# A nanobody against the LigA subunit domain of a Chloroflexota protein

The starting nanobody covered a largely helical surface with adjoining loops, where exposed hydrophobic side chains lay among charged ones. That surface belonged to an extradiol ring-cleavage dioxygenase LigAB LigA subunit domain-containing protein from unclassified Chloroflexota.

Target sequence, possibly one domain of the protein: MSVRVIKEIIFIAMGDENFRQKLVFEPDETLSQYDLTQEEYKALRMGDKDKMVSMGLEANLAQYGYLMFSKRR

Starting nanobody (VHH): QVQLQESGGGLVQAGGSLRLSCTASGRTFSIYAMGWFRQAPGKEREFVATVNWSDGSTDYADSVKGRFTISRDNAKNTVYLQMNSLKPEDTAVYYCAALVFDEDSPFGFVTYWGQGTQVTVSS

The two are predicted to dock like this:
């Protein structure tokens, strides 16, 4: 389970404007640098808050990940 | 489907100004956001500025705050980057980016990139 990696990505995005904008505009390129499982990659990339929480991510962090990606819809 | 056409790059002395433009064109499309990124030789592409298409809210890299201004013309699908007080470290290829709604994409969006325009700031 790589929820630690998802948590790391979210922490970096919260504190690094360049990283956050690259994640929004180049998500696949940016996320490919991390050792994510296919399921974790999809959960984060699609902003799937409920899935991220079910994988063990804290609800506040999952909400941030949701807001970062899902608003692109 | 969507083409981005940049213009306005060139050679300028330190302390000078340039204005970049980028126009999105193509068949029916809806823009979520447009922005500018830049890449200097030997460095990774980095964020410069973005503007949200619906509410006009902006965001800037710390390195350009107070010197660069992004603006939009929704009617023309055009974004602008006014670059003032230019420094040699601003030298890079500047890329326009557009985040466009796309129902057929599994992720709901597609990002389009321009070919880039060279900005060179001499000391």
């Amino acid at each position: 389970m790589s929820v630690r990696v998802i948590k790391e990505i979210i922490f970096i995005a919260m504190g690094d404007e360049n990283f956050r904008q690259k994640l929004v505009f180049e998500p696949d390129e940016t996320l490919s640098q991390y050792d994510l499982t296919q399921e974790e990659y999809k959960a984060l990339r699609m902003g799937d808050k409920d899935k991220m929480v079910s994988m063990g991510l804290e609800a506040n962090l999952a909400q941030y990940g949701y807001l970062m990606f899902s608003k692109r819809r | 489907q969507v083409q981005l056409q940049e213009s306005g790059g060139g050679l300028v002395q330190a302390g000078g100004s340039l204005r970049l433009s980028c126009t999105a064109s193509g068949r029916t499309f809806s823009i979520y956001a447009m922005g500018w990124f830049r890449q200097a030789p030997g460095k990774e592409r980095e964020f410069v500025a973005t503007v949200n298409w619906s509410d006009g809210s902006t965001d800037y890299a710390d390195s350009v705050k107070g010197r660069f201004t992004i603006s939009r013309d929704n009617a023309k699908n055009t974004v602008y980057l006014q670059m003032n007080s230019l420094k040699p470290e601003d030298t890079a290829v500047y890329y326009c980016a557009a985040l466009v709604f796309d129902e057929d994409s599994p992720f709901g969006f597609v990002t389009y990139w321009g070919q880039g325009t060279q900005v060179t700031v001499s000391s």

All structures and changes in binding came from computation, not from measurement. Numbering runs sequentially along each chain and follows no antibody scheme.

At the start, binder F37, T50, A97, L99 and T111 surrounded target F25, while the framework met target E17, N18, Q21, K22 and E26. CDR3 reached target R45 and M46 and, with CDR1, the target's basic tail, K71 to R73. Each step was made on, and compared with, the best design so far, called the reference.

## Step 1: S54V

Binder S54, in CDR2, had no stable contact with the target. Placed in the starting design, S54V shifted predicted binding favorably, and the variant became the reference. The valine found no stable partner either, and binder E44 lost its salt bridge to target K22, so the contacts did not explain the gain.

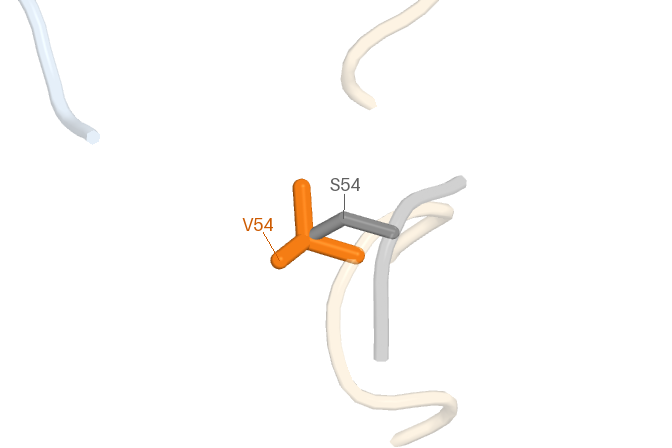
S54V is shown with the old side chain gray and the new one orange; target residues, blue in close-ups, are too distant to appear here. These views use one predicted model apiece and draw its polar contacts as dashes; the text goes by what most predictions agree on, which may be fewer bonds.

## Step 2: Y32S/F101L/F107D/F109Y

CDR1 Y32 rested on target R72. In CDR3, F101 and F109 lay against target K71, and F107 against target R45 and M46. The four swaps yielded a far looser predicted binder and were dropped. No reliable pose emerged. Replacing the ring beside target M46 with a short carboxylate may have been costly, but no swap was isolated.

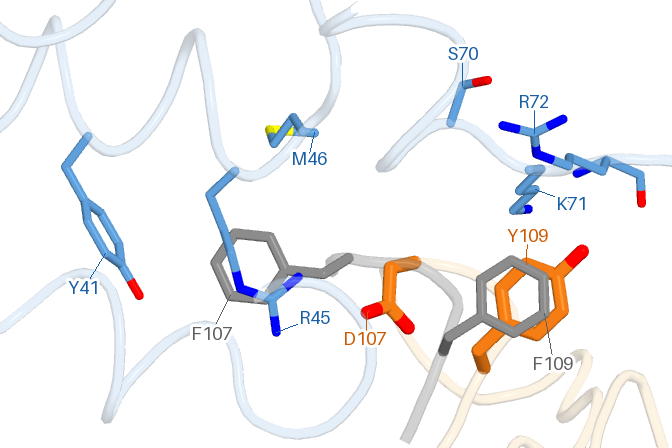
F107D and F109Y are laid onto the earlier pose, with target Y41, R45, M46 and S70 to R72.

## Step 3: F107Y

This swap added a hydroxyl to the CDR3 ring that lay on target R45 and M46. Once it was introduced, the modelled interaction persisted about unaltered, and the reference stood. The tyrosine kept both contacts and also reached target Y41, suggesting that the shared ring did most of the work.

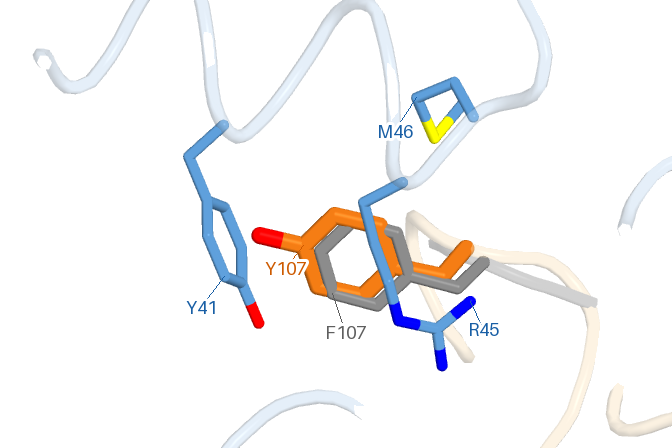
F107Y is shown with target Y41, R45 and M46.

## Step 4: N52Q/F101L/F107D/F109L

CDR2 N52 had no lasting partner, whereas CDR3 F101 and F109 met target K71 and binder F107 covered target R45 and M46. The set seemed to hurt predicted binding badly and was discarded. The binder could not be placed with confidence. F101L and F107D had both appeared in step 2, making them the common suspects.

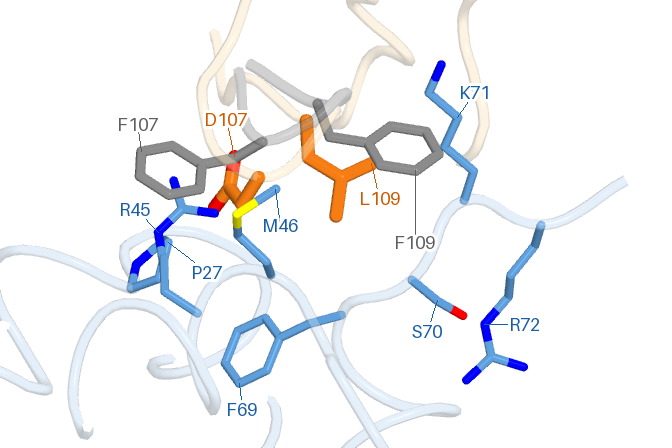
F107D and F109L are overlaid on the earlier pose, near target R45, M46 and F69 to R72.

## Step 5: F101L

CDR3 F101, which leaned on target K71, was now changed alone. In the F101L variant, the computed interaction was preserved, and the reference was retained. Leucine still met target K71, and binder F109 picked up target S70. An aliphatic side chain apparently served as well against the lysine, which moved suspicion for steps 2 and 4 toward F107D.

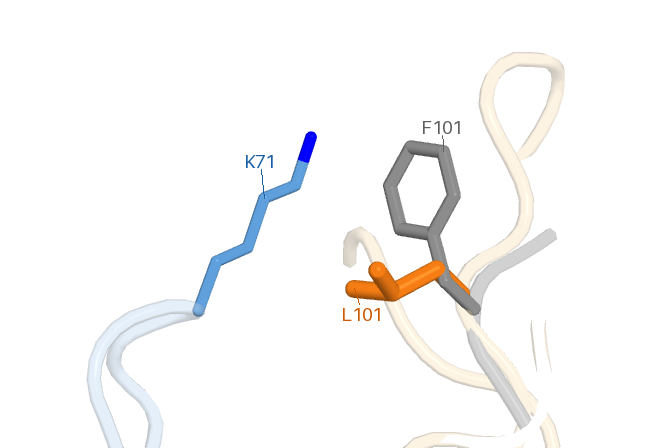
F101L is shown beside target K71.

## Step 6: Y32A/N52Q/F101L/F107Y

CDR1 Y32 touched target R72, CDR2 N52 had no regular contact, and CDR3 F101 and F107 met target K71 and the R45–M46 patch, respectively. Placed in the reference, the swaps moved predicted binding in a favorable direction, and all were carried forward. Binder A32 gave up its contact, Q52 grazed target R73, and L101 and Y107 kept their predecessors' partners. Both CDR3 swaps had been neutral alone, so the gain presumably involved the other two or the combination.

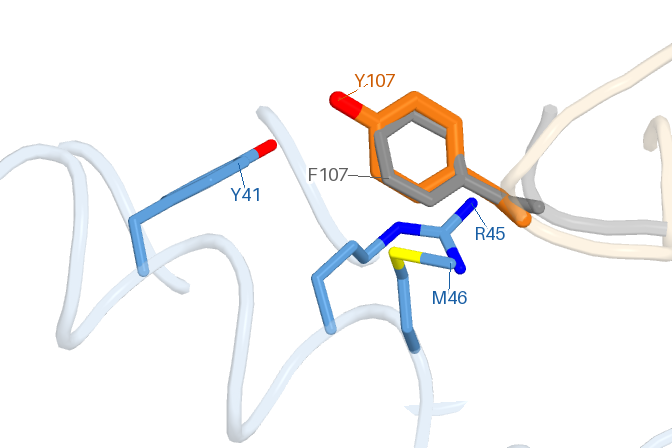
F107Y appears among target Y41, R45 and M46.

## Step 7: L101F/Y107F

Two CDR3 residues reverted to phenylalanine: L101, on target K71, and Y107, on target R45 and M46. The pair yielded a looser binder in the prediction and was not kept. Binder F107 held the same patch, but F101 had no steady hold on target K71. Leucine, tyrosine or both therefore seemed to matter once binder A32 and Q52 were present, despite their earlier neutrality.

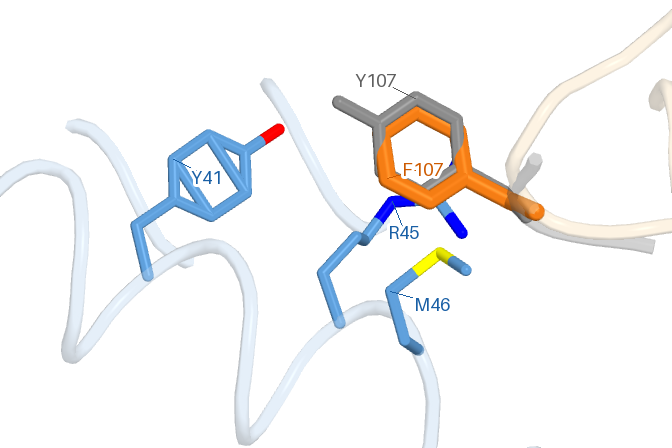
Y107F is drawn with target Y41, R45 and M46.

## Step 8: T50G/D59R/L99D/Y107W

CDR2 T50 and CDR3 L99 flanked target F25, CDR2 D59 sat near the like-charged target E17, and CDR3 Y107 covered target R45 and M46. Once the swaps were introduced, the predicted interaction weakened greatly, and they were rejected. There was no dependable pose to inspect. Stripping one side chain from beside target F25 and charging another plausibly outweighed any attraction between the new arginine and target E17.

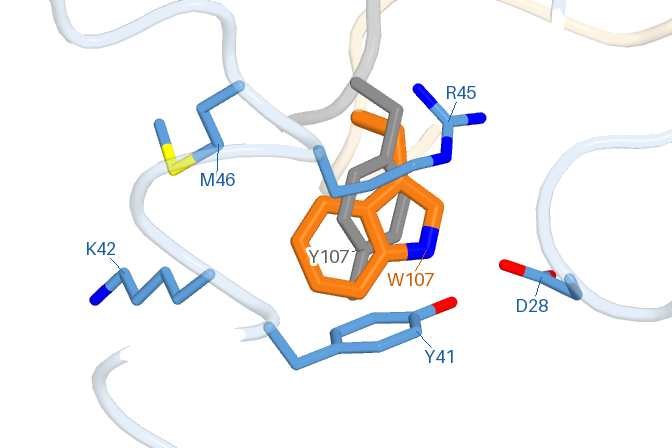
Y107W is laid onto the earlier pose, with target D28, Y41, K42, R45 and M46.

## Step 9: A32Y/D59Y/A97T/A98F

CDR1 A32 had no stable partner, and CDR2 D59 lay near target E17. In CDR3, A97 pressed on target F25 and A98 only brushed it. These swaps seemed to hurt modelled binding, so the reference stayed.

Binder Y32 grazed target R72, Y59 lay on target E17, and T97 remained on target F25, which F98 no longer touched. Binder A33 gained target F25, and T50 hydrogen-bonded to target Q21. These added contacts did not explain the loss, although the bulky F98 may have strained the base of CDR3.

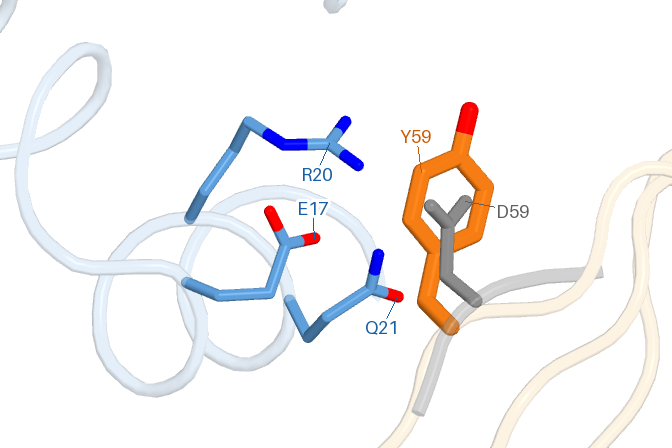
D59Y is shown with target E17, R20 and Q21.

## Step 10: I31L/W53V/P106D/F109L

CDR1 I31 and CDR2 W53 made no lasting contact. In CDR3, P106 skimmed target M46 and F109 rested on target S70 and K71. In this variant, the predicted interaction was strengthened, and it became the reference. Binder L31 and V53 remained unengaged, D106 still skimmed target M46, L109 moved to target F69, and Y107 added target K42. Leucine against phenylalanine was a reasonable hydrophobic match, but its share of the gain could not be separated.

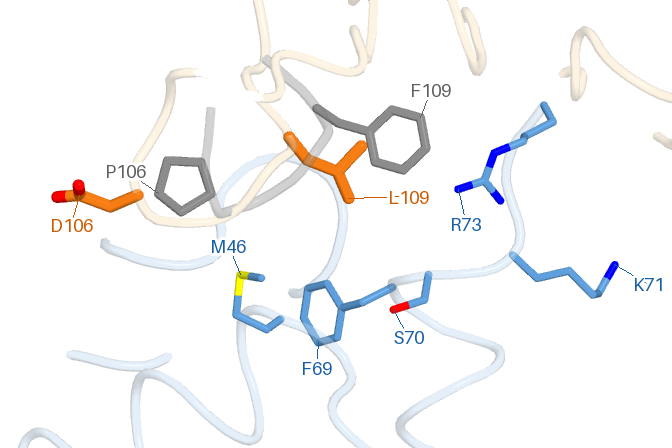
F109L and P106D are shown with target M46, F69, S70, K71 and R73.

## Step 11: T50A/Q52L

In CDR2, T50 sat against target F25, and Q52 by now hydrogen-bonded to target R72. Placed in the reference, the pair shifted computed binding very unfavorably and was set aside. The pose moved: binder A50 only grazed target Q21 and F25, L52 had no partner, and L99 came off target F25. Looser packing around that ring, the lost hydrogen bond, or both probably contributed.

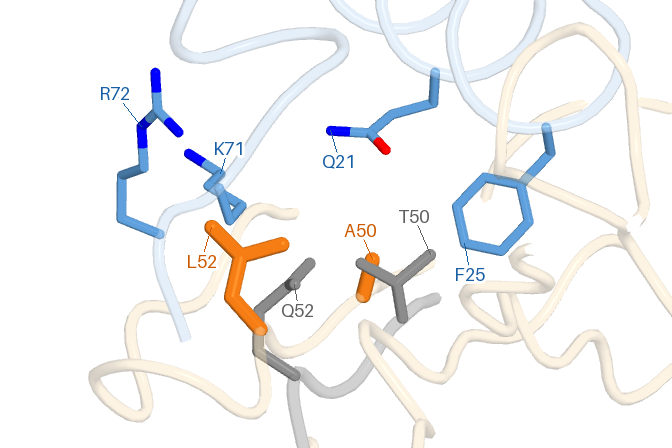
Q52L and T50A appear with target Q21, F25, K71 and R72.

## Step 12: D59P/D106M

CDR2 D59 lay close to target E17, and CDR3 D106 lightly touched target M46. The swaps yielded a binder predicted to be about equivalent to the reference, which stayed in place. Proline rested on target E17, while methionine still only brushed target M46. Small contacts came and went elsewhere. Removing the like-charge pairing brought no evident benefit, so that repulsion may have been mild.

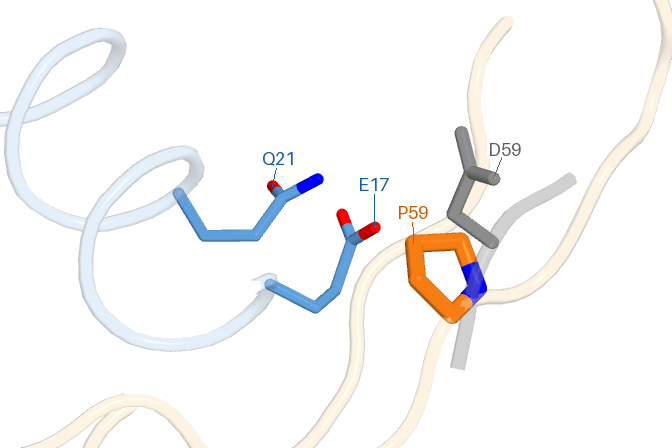
D59P is shown beside target E17 and Q21.

## Step 13: Y107Q

CDR3 Y107 lay across target Y41, K42, R45 and M46. Once glutamine was introduced, the modelled interaction weakened sharply, and the tyrosine was kept. No trustworthy pose remained. This swap isolated the position and suggested that a flexible polar side chain could not replace a flat ring against the methionine and the arginine's long side chain.

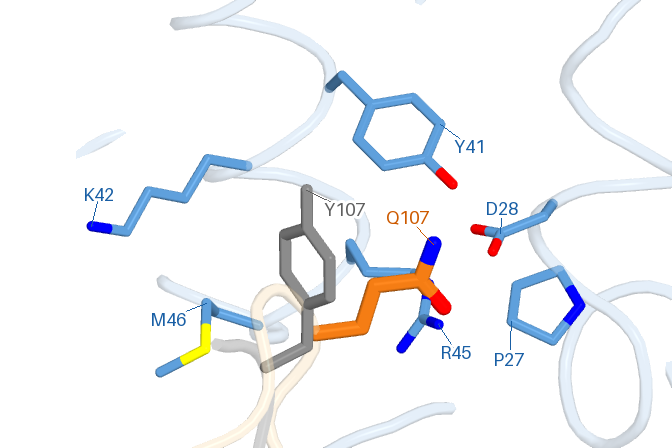
Y107Q is overlaid on the earlier pose, near target Y41, K42, R45 and M46.

## Step 14: V53D/D106M

CDR2 V53 had no regular contact, and CDR3 D106 just reached target M46. The pair seemed to help predicted binding and entered the reference. Binder D53 grazed target R73, M106 brushed target M46, and Y107 let go of target Y41 and K42. D106M had been part of a neutral pair in step 12, so attraction between the new aspartate and the basic tail was a plausible cause, though V53D was never tested alone.

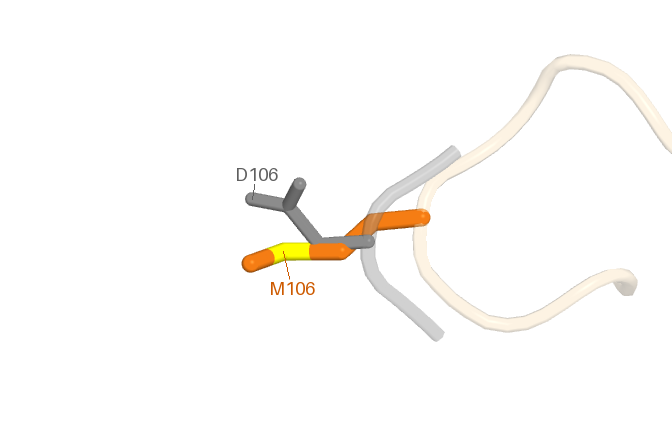
D106M is shown with no target residue near enough to draw.

## Step 15: V54N/L99I

CDR2 V54 now lay against target R73, with a hydrogen bond between their backbones, and CDR3 L99 touched target F25. In the V54N/L99I variant, the computed interaction was greatly weakened, and neither swap was kept. Binder N54 only grazed target R72, I99 stayed on target F25, and E44 regained its salt bridge to target K22. Losing the hold on target R73 was the visible cost, though the β-branched isoleucine may also have fitted less well.

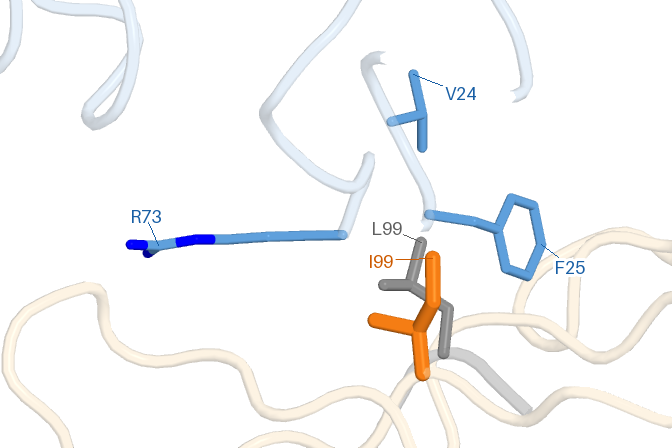
L99I is drawn with target V24, F25 and R73.

## Step 16: A32W/Q52Y/A97M/Y107L

CDR1 A32 and CDR2 Q52 had no stable partners in this reference. In CDR3, A97 met target F25, while Y107 covered target R45 and M46 and made a backbone hydrogen bond with target K71. Together, the swaps shifted predicted binding unfavorably and were dropped.

The binder adopted a different pose, with W32 on target Q63, Y64 and L67, Y52 on target N60, L107 on target R20 and V24, and M97 unengaged. Three larger side chains and the loss of the ring at 107 may have disfavored the original fit.

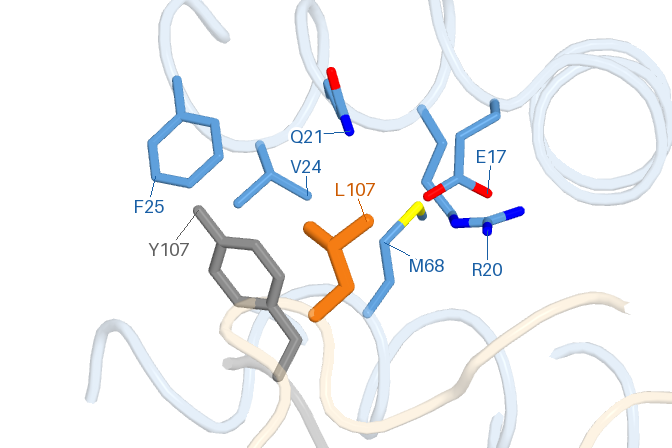
Y107L is shown with the old binder laid onto the new pose, near target R20, Q21, V24 and F25.

## Step 17: A33L/Y107K

CDR1 A33 brushed target F25, and CDR3 Y107 engaged target R45, M46 and K71. Applied to the reference, the pair yielded a much looser predicted binder and was discarded. Its placement on the target was uncertain. Lysine removed the ring and would have put a positive charge beside target R45, a likely penalty, while leucine may have crowded target F25.

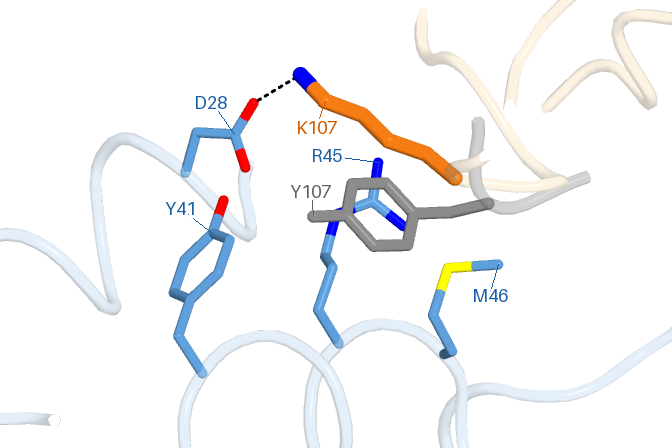
Y107K appears with target D28, Y41, R45 and M46.

## Step 18: A32M

CDR1 A32 made no consistent contact with the target. Once methionine took its place, the predicted interaction weakened greatly, so alanine stayed. Methionine found no partner either, and binder Y107 regained target Y41 and K42. The contacts did not account for the loss, and size alone was a doubtful explanation, since earlier references had accommodated tyrosine here.

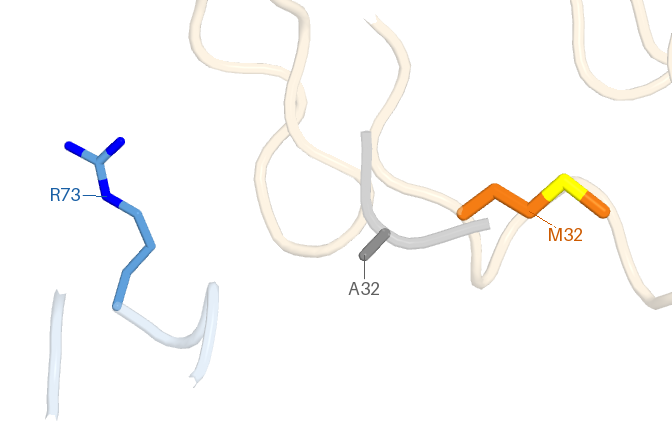
A32M is shown with target R73.

## Step 19: A33W/T50S

CDR1 A33 lay at the edge of target F25, and CDR2 T50 sat against it. The swaps seemed to hurt computed binding severely and were rejected. No convincing pose was found. Tryptophan may have overfilled the space around the target ring, while serine lacked threonine's methyl group for packing, but the two effects were not separated.

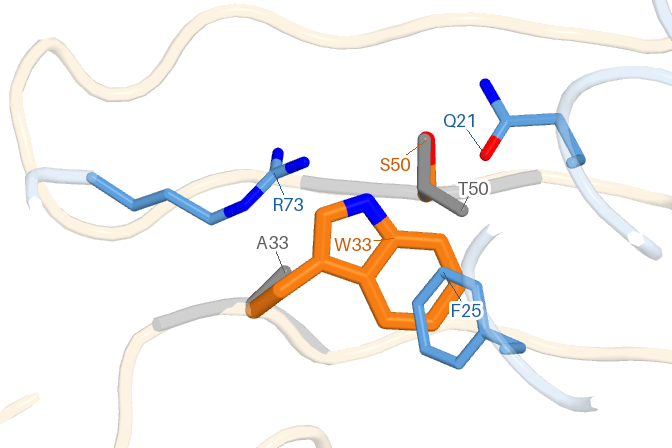
A33W and T50S are laid onto the earlier pose, with target Q21, F25 and R73.

## The final design

The best design came from step 14 and carried I31L/Y32A/N52Q/W53D/S54V/F101L/P106M/F107Y/F109L. It was predicted to bind far better than the start, with a confidently modelled interface.

Final sequence: QVQLQESGGGLVQAGGSLRLSCTASGRTFSLAAMGWFRQAPGKEREFVATVQDVDGSTDYADSVKGRFTISRDNAKNTVYLQMNSLKPEDTAVYYCAALVLDEDSMYGLVTYWGQGTQVTVSS

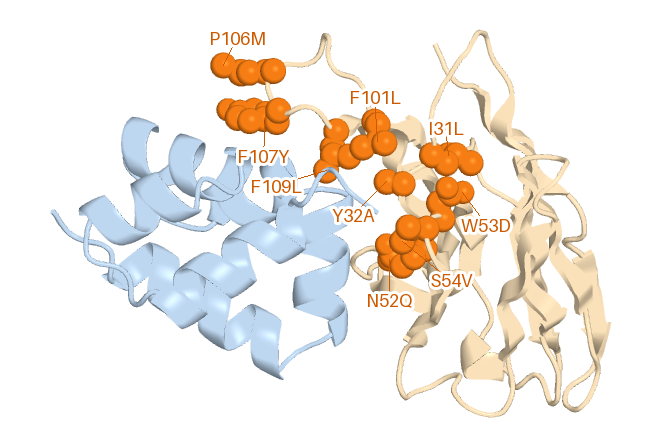
The final complex is shown with the target pale blue, the binder pale orange and side chains that differ from the start as orange spheres.

## What the predictions favored against this target

The predictions favored a snug, uncharged pocket around target F25, formed by binder F37, T50, A97, L99, T111 and W113. Beside it, binder R45 made a salt bridge with target E26, and binder F47 covered target E17, N18 and Q21. The framework contacts and T111 were never varied. Every variant that altered binder position 33, 50, 97 or 99 lost ground, though always with more than one swap present.

Binder position 107 did best with tyrosine or phenylalanine against target R45 and M46. Glutamine alone caused a large predicted loss, and combinations containing aspartate, lysine, leucine or even tryptophan there also fell behind.

At the target's basic tail, the favored design placed binder L101 and L109 on target K71, and binder V54 on target R73 with the acidic D53 nearby. Of these, only V54 showed a gain by itself. Binder positions 59 and 106 appeared more tolerant of change.

The predictions argued against charging, hollowing or crowding the pocket for target F25, and against removing the ring at binder 107. They also argued against treating residues without contacts as free to change: at binder position 32, alanine was strongly favored over methionine, although neither steadily touched the target.